Substitutions in a minibinder against an alpha/beta hydrolase fold-3 protein

The target was an alpha/beta hydrolase fold-3 domain-containing protein from Pleosporineae, or possibly one domain of it.

Target sequence: MPSPSSDSHIPKAGDRSTLCSSISHFLESHSSLHLGGDEDFHAERRKHLEVFGFHNIPEDKQYAIGRVEFTAVRGPHGMIPVRILYPKSGKAEGENGAWVYFHGGGYTVGSVDEFENGLRQVAEESGVQVCAIDYHLAPEFKFPTQLDEYDTVIDWLQGGGGKARGVHPDRVCGGGDSAGGNMTAAICH

Starting minibinder: GSSRYIFFDFYPYPRDGSEFLAVSVREDMLGEVIEALLEFLRDLQNSPDPKKVFRVFFRRLKKLLKDSSSDDDDSSFFFFLEDSS

Modelled complex:
Amino acid sequence: MPSPSSDSHIPKAGDRSTLCSSISHFLESHSSLHLGGDEDFHAERRKHLEVFGFHNIPEDKQYAIGRVEFTAVRGPHGMIPVRILYPKSGKAEGENGAWVYFHGGGYTVGSVDEFENGLRQVAEESGVQVCAIDYHLAPEFKFPTQLDEYDTVIDWLQGGGGKARGVHPDRVCGGGDSAGGNMTAAICH
Amino acid sequence: GSSRYIFFDFYPYPRDGSEFLAVSVREDMLGEVIEALLEFLRDLQNSPDPKKVFRVFFRRLKKLLKDSSSDDDDSSFFFFLEDSS
């Protein structure tokens, strides 16, 4: 996997959100919701979770889901917590698709809990399992640790982890948002 | 100001060496992008030919991003998923 120092074709999370005047204006209007780049990223983490955490979503606004699994994958930089959202309409063994979700936050803030409600809707409306990664954050774990962990979870779903969970290895894909994580979290509300 | 940008990295990572796909979208195109994603995931779940599902999705997403980027180059960069067979 390319590293940031040697690679111009992998976009950096957060950097693009600061290059456009519309996004810069949004960030100026919501300066307390900056994701990444702040002096006190611990406070930013706490505030973002407080605003967007699943526990703050009223019960009548929470999307239904078939099942939620909390597990972890052994990775090259330590255990990788993952949350798997199973739609009610899932297929029997070996036939299900899976979408690995990589949340935004400039690699420095964010957690799956801040995005789960919208991911529940994706799982139920699509029929795939959604596997969201609580990847290790910078600066404690330098970029590209986060991409290494994403690759590890993809491998796990295409191997024994996915087989045990009814996943077809050719129906595994990944995606997410890398910039403007507060806007993505707002969408999930 | 009627346009807003939402960055939405979509990261298909087949082990056969396919490229990462990263996209960004204007806010007024967000509904269409989400609908395209949902259609793709539904097809991925149900189709017997996942390779075709990936091809169709990336063509659709490329079209949506082309429409959304008429004013701004920063809103539409991505990498195609390429098959190796």
């Amino acid at each position: 996997m390319p590293s940031p120092s040697s690679d111009s074709h992998i976009p950096k999370a957060g950097d693009r959100s600061t290059l456009c005047s519309s996004i810069s204006h949004f960030l100026e209007s919501h300066s307390s919701l900056h994701l990444g780049g702040d002096e006190d990223f611990h406070a930013e983490r706490r505030k973002h979770l407080e605003v967007f955490g699943f526990h703050n979503i009223p019960e009548d606004k929470q999307y239904a889901i078939g099942r939620v699994e909390f597990t972890a994958v052994r990775g090259p930089h330590g255990m990788i917590p993952v949350r798997i959202l199973y739609p009610k309409s899932g297929k029997a063994e070996g036939e299900n698709g899976a979408w690995v979700y990589f949340h935004g936050g400039g690699y420095t803030v964010g957690s799956v809990d801040e995005f789960e409600n919208g991911l529940r809707q994706v799982a139920e409306e699509s029929g795939v399992q959604v596997c969201a990664i609580d990847y290790h954050l910078a600066p404690e774990f330098k970029f590209p640790t986060q991409l290494d962990e994403y690759d590890t979870v993809i491998d796990w779903l295409q191997g024994g982890g996915g087989k045990a969970r009814g996943v077809h290895p050719d129906r595994v894909c990944g995606g997410g948002d890398s910039a403007g994580g507060n806007m993505t979290a707002a969408i999930c509300h | 100001g009627s346009s807003r940008y939402i960055f939405f990295d979509f990261y298909p990572y087949p082990r056969d060496g396919s490229e990462f796909l990263a996209v960004s979208v204007r806010e007024d195109m967000l509904g269409e992008v989400i609908e395209a994603l949902l259609e793709f995931l539904r097809d991925l779940q149900n189709s017997p030919d996942p390779k075709k599902v990936f091809r169709v999705f990336f063509r659709r997403l490329k079209k949506l991003l082309k429409d959304s980027s008429s004013d701004d180059d920063d809103s539409s960069f991505f990498f195609f998923l390429e098959d190796s067979s």

All structures and binding outcomes described here were computed by a prediction model, and none was measured.

Design 1. Introduced into the binder, Y13→K left predicted affinity about the same. In the starting design, this loop tyrosine lay against target D151. Lysine only grazed D151, and the binder settled into a different position. Although the charges were complementary, no salt bridge appeared. The starting design remained the current lead.

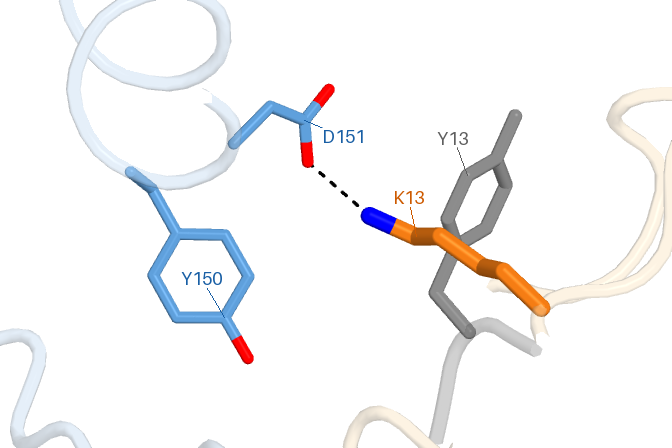
Y13→K near target Y150 and D151, with the old binder overlaid on the new pose, the old side chain gray, the new one orange and target residues blue. The close-ups each come from a single predicted structure, whose polar contacts are dashed; some don't hold up in repeat predictions, and the text doesn't count them.

Design 2. Together, R15→P and D67→E had little consequence for predicted complex formation. Binder R15, in a loop, had brushed target Q158, and proline lost that touch. Position 67, in the second helix, made no lasting contact with either acidic side chain. The binder shifted, bringing its I6 against target D177, but neither substitution was kept.

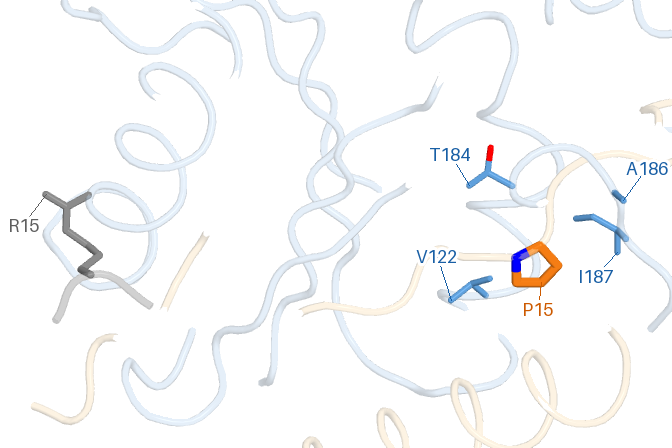
R15→P with target V122, T184, A186 and I187, the old binder overlaid on the new pose.

Design 3. D74→A made the modelled binder neither more nor less sticky toward the target. The binder moved, but neither residue at this loop position engaged the target, so removing the charge probably had little to disturb. The current lead stood.

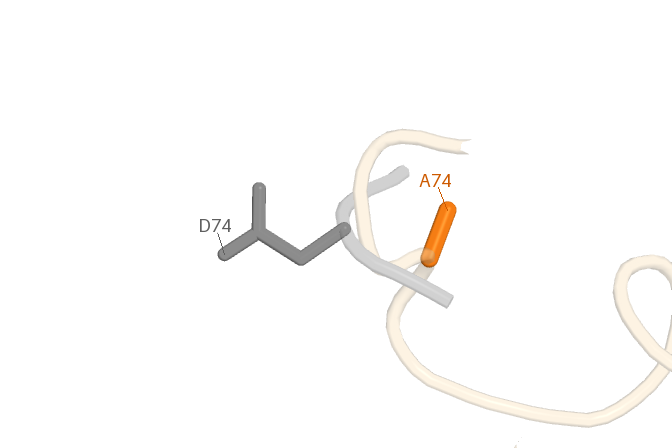
D74→A in an overlay of the old binder on the new pose, with no target residue near enough to draw.

Design 4. For D9→N with F40→L, the predicted outcome against the current lead was a wash. In the binder's first strand, D9 had skimmed target G175, whereas N9 formed a main-chain hydrogen bond with target G174. In the first helix, shrinking F40 to leucine loosened its contact with target C173. Binder Y13 also reached target P169 as the pose changed. Gains and losses may have cancelled, and the pair was dropped.

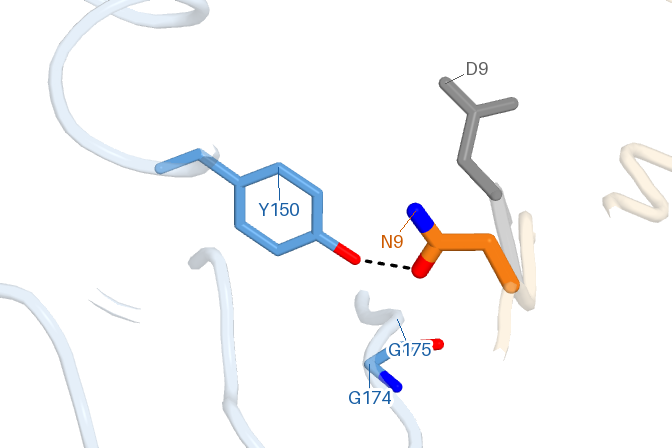
D9→N with target Y150, G174 and G175, the old binder overlaid on the new pose.

Design 5. With R15→H, computed affinity stayed flat. The shorter histidine lost arginine's light touch on target Q158, and the repositioned binder lost the contact between its I6 and target M183. Neither seemed essential in this background, and the current lead was unchanged.

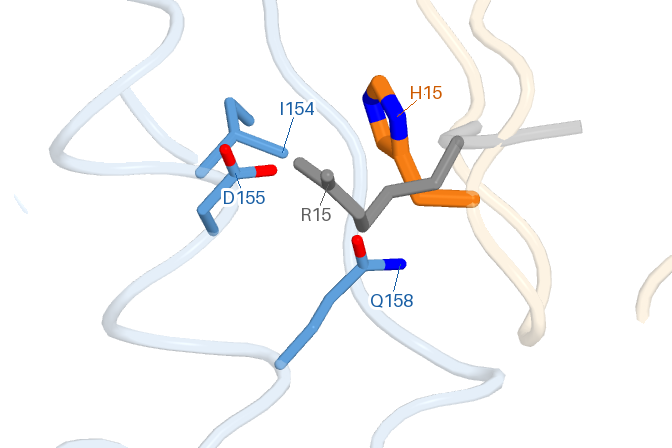
R15→H beside target I154, D155 and Q158.

Design 6. Placed in the binder, P12→L conserved predicted affinity. The loop proline had no persistent contact, and leucine reached only the edge of target V172. As the binder moved, its I6 exchanged target M183 for D177. The added hydrophobic side chain apparently found little to cover, and it was not retained.

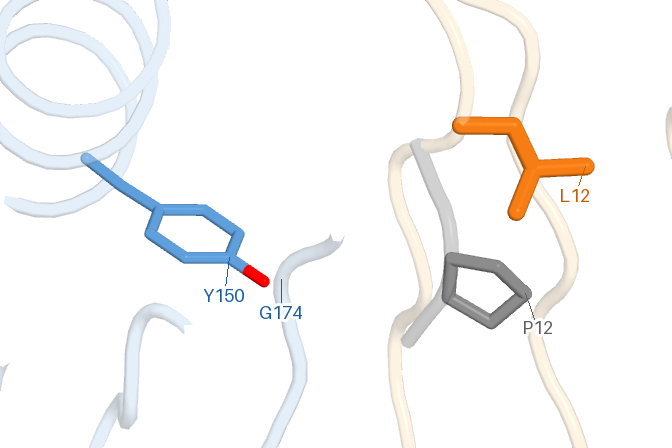
P12→L with target Y150 and G174.

Design 7. F7→L and Y11→L made no real difference to modelled complex formation. Both sat in the binder's first strand, where F7 had grazed target D177 and S178, and Y11 had grazed target C173. In the altered pose, L7 rested against target S178 and L11 against target Y150. These closer contacts from smaller side chains did not displace the current lead.

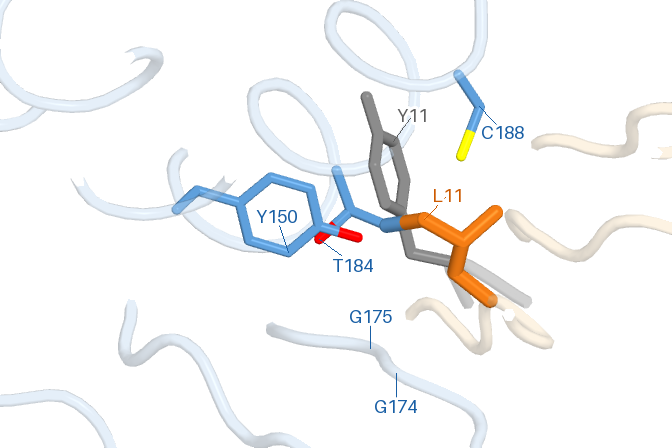
Y11→L with target Y150, G174, G175, T184 and C188, the old binder overlaid on the new pose.

Design 8. Q45→R left the binder about as sticky as before in the prediction. The glutamine, in the first helix, had fitted against target K91, N96, G127 and V128, hydrogen bonding to N96 and the backbones of G97 and G127. Arginine preserved the main-chain bonds to target K91 and R171 and the bond to G127. It gave up target N96, G97 and V128 and reached the backbone of S89.

The binder also shifted: its Y11 and Y13 gained target Q158, its Y13 gained P169, and its F54 left C173. One polar network seemed to have replaced another of similar worth, and Q45 stayed.

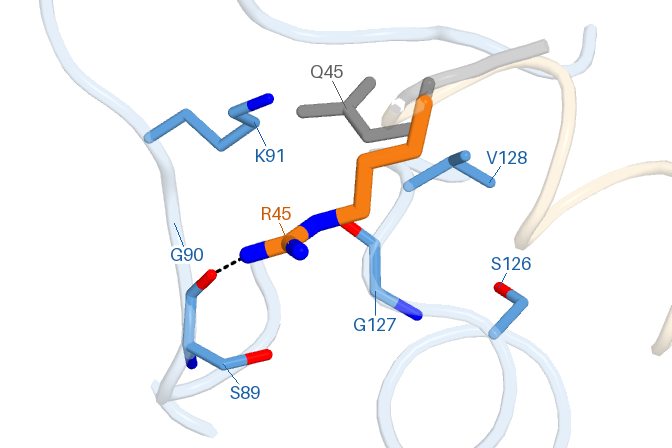
Q45→R among target S89, G90, K91, S126, G127 and V128, the old binder overlaid on the new pose.

Design 9. Compared with the current lead, F8→M was a draw in predicted binding. This first-strand phenylalanine had no stable contact, and the flexible methionine only brushed target G174 and G175. With the accompanying movement, binder Y13 met target D170 while binder I6 left target M183. The substitution was set aside.

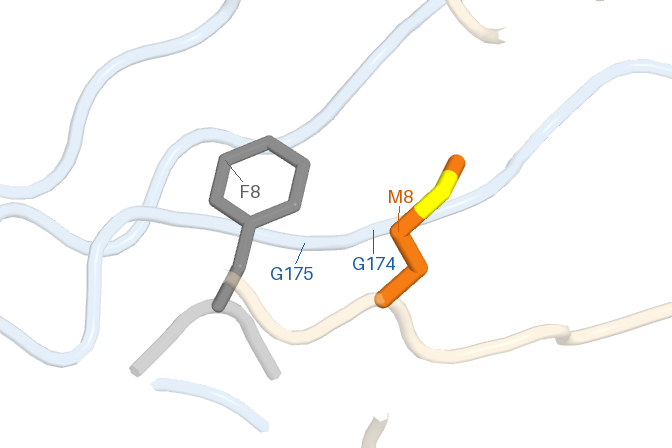
F8→M near target G174 and G175, the old binder overlaid on the new pose.

Design 10. With R15→P and Q45→R combined, computed affinity went down. The pose changed, proline again lost the touch on target Q158, and R45 again reached target S89 at the expense of N96, G97 and V128. Q45→R had been tolerated alone, and R15→P alongside D67→E, so these local contacts did not explain the decline. Perhaps a stiffer loop accommodated the rearranged helix contacts less well. The starting design was still the current lead.

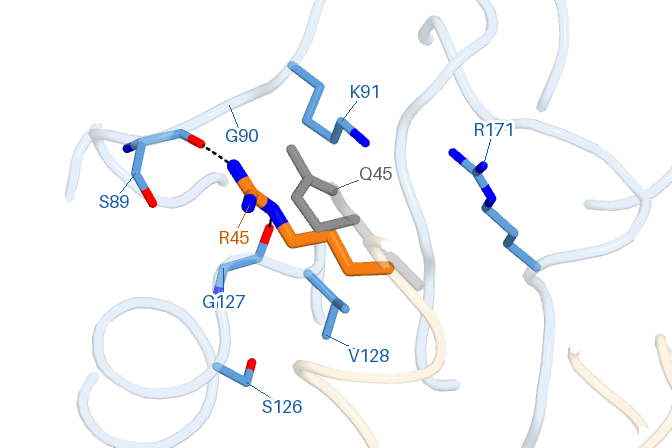
Q45→R with target S89, G90, K91, S126, G127, V128 and R171.

Design 11. Introducing F10→L and L41→F gave much the same predicted affinity. Strand position 10 grazed target G174 with either side chain. In the first helix, L41 had nestled against target W99, S126 and V128, and the larger phenylalanine added V122 and C173. However, binder L37 lost target W99 in the adjusted pose. The ring may have redistributed hydrophobic contact more than it increased it, and the pair was not adopted.

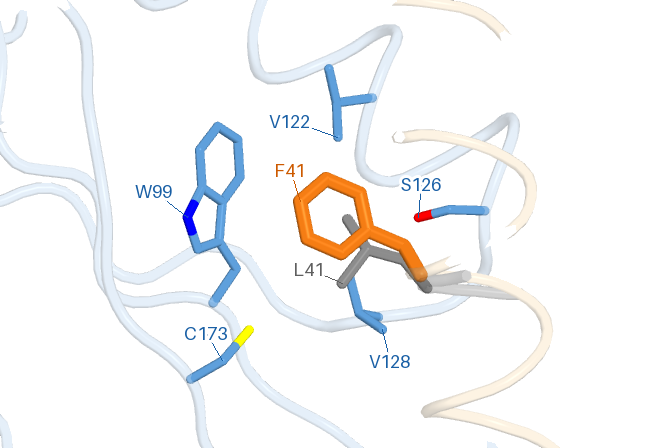
L41→F with target W99, V122, S126, V128 and C173, the old binder overlaid on the new pose.

Design 12. E32→D brought a gain in predicted complex formation. Neither residue at this first-helix position held any contact with the target, so local chemistry did not account for it. The binder did reposition, and its first strand gained contacts: Y5 against target F26, F7 against target Y150, and a hydrogen bond from the Y11 backbone to target Q158. Shortening the acidic side chain may have acted indirectly by improving how that strand was seated. This design became the current lead.

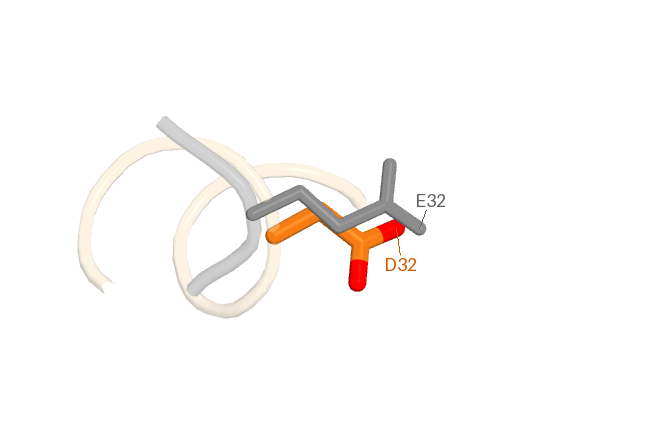
E32→D in an overlay of the old binder on the new pose, with no target residue within drawing range.

Design 13. L44→D rendered the binder far less sticky in the prediction. In the current lead, this first-helix leucine lay against target R171 and C173, and its backbone hydrogen bonded to R171. With aspartate, the model could not place the binder reliably, so no new contacts could be read. A short, charged side chain probably failed to supply the nonpolar surface this site needed, despite the nearby arginine. The substitution was discarded.

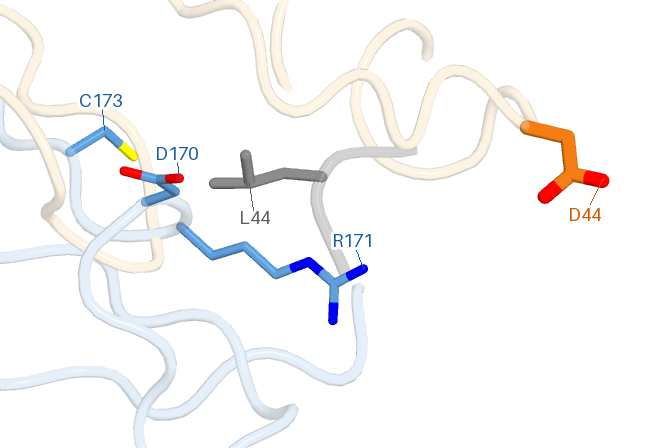
L44→D with target D170, R171 and C173, the variant overlaid on the earlier design's pose.

Design 14. The predicted outcome for Y5→L, relative to the current lead, was a tie. The first-strand tyrosine had leaned on target F26 and paired its backbone with that of target S178. Leucine, in a shifted pose, only skimmed target G176, D177 and S178. The contacts did not reveal why this cost so little, and Y5 was retained.

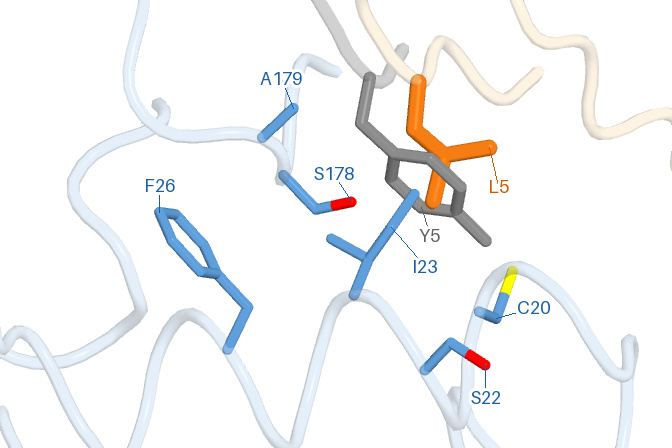
Y5→L with target C20, S22, I23, F26, S178 and A179.

Design 15. With E35→R and L44→F, both in the first helix, computed affinity went up. Position 35 had no lasting target contact before or after the charge reversal. F44 preserved leucine's contacts with target R171 and C173, including the backbone hydrogen bond, and extended to V172. As the binder moved, it gained hydrogen bonds from its Y5 backbone to target S178, its D9 to the target G174 backbone, and its P12 backbone to target Q158. Binder P50 left target D170.

A broader nonpolar side chain at 44 plausibly suited the site, which would also fit the result with aspartate. Neither substitution was tried alone, however, so the credit belonged to the pair. Both joined E32→D in the current lead.

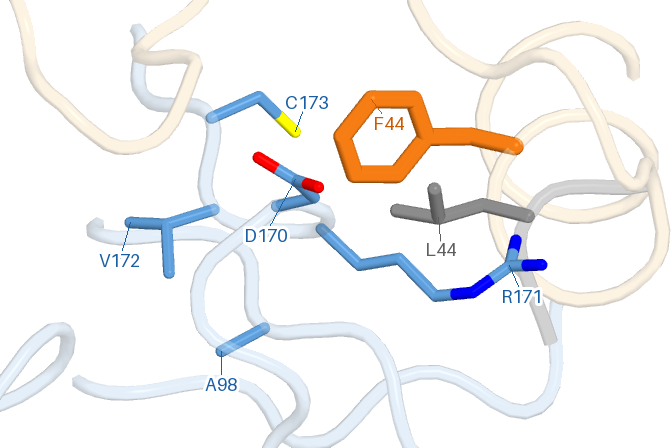
L44→F with target A98, D170, R171, V172 and C173.

Design 16. Introduced into the current lead, Y13→F severely compromised predicted affinity. By then the loop tyrosine lay against target Q158 and P169, with its backbone hydrogen bonded to target D170. Phenylalanine held none of these contacts, and the binder was displaced. Its R4 moved from target G181 to S31 and its I34 met target I23, while its Y5 lost a hydrogen bond to target S178 and its I6 left target M183.

Only a hydroxyl had been removed, and no hydrogen bond from that group to the target explained the effect. Since lysine had been tolerated in the starting design, the position may have needed a polar tip, or may have become sensitive only in the later pose. Y13 was kept.

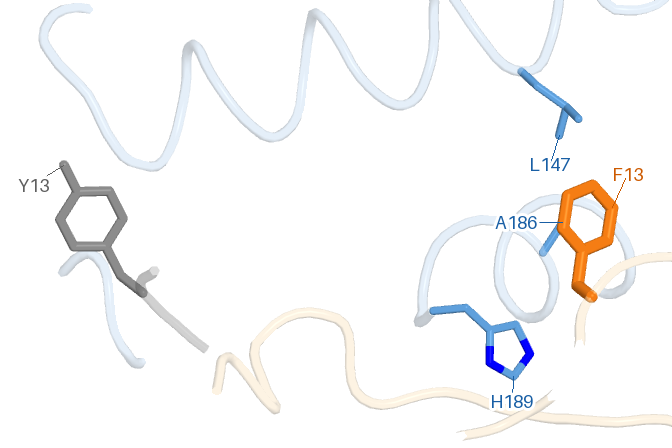
Y13→F with target L147, A186 and H189, the old binder overlaid on the new pose.

The best design overall was design 15, carrying E32→D, E35→R and L44→F. It was predicted to bind far better than the starting design, with a confidently modelled interface.

Final minibinder: GSSRYIFFDFYPYPRDGSEFLAVSVREDMLGDVIRALLEFLRDFQNSPDPKKVFRVFFRRLKKLLKDSSSDDDDSSFFFFLEDSS

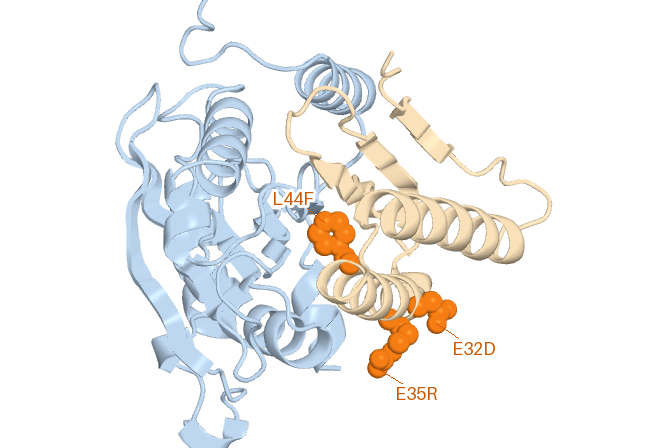
The whole final complex, with the target pale blue, the binder pale orange and side chains differing from the start as orange spheres.

The predictions favored a binder that laid a strand along target V172 to S178, with main-chain pairing through binder Y5, F7, D9 and Y11. Aromatic side chains covered the neighboring surface: binder F7 met target F102 and Y150, binder Y11 met target L19 and I154, and binder Y5, F20 and F78 gathered around target F26. Leucine was tolerated at 5, 7 and 11 in earlier backgrounds, so those rings were not shown to be essential. In the following loop, tyrosine was favored at 13, and binder R15 formed salt bridges with target D151 and D155.

Along the first helix, the models favored nonpolar side chains: binder L37 and L41 on target W99, binder L38 on target V122, and binder F40 and F44 on target C173. Binder position 45 suited a long hydrogen-bonding residue, glutamine or arginine, near target K91 and G127. D32 and R35 belonged to the favored design without directly engaging the target. The predictions argued against aspartate at 44, phenylalanine at 13, and proline at 15 combined with arginine at 45.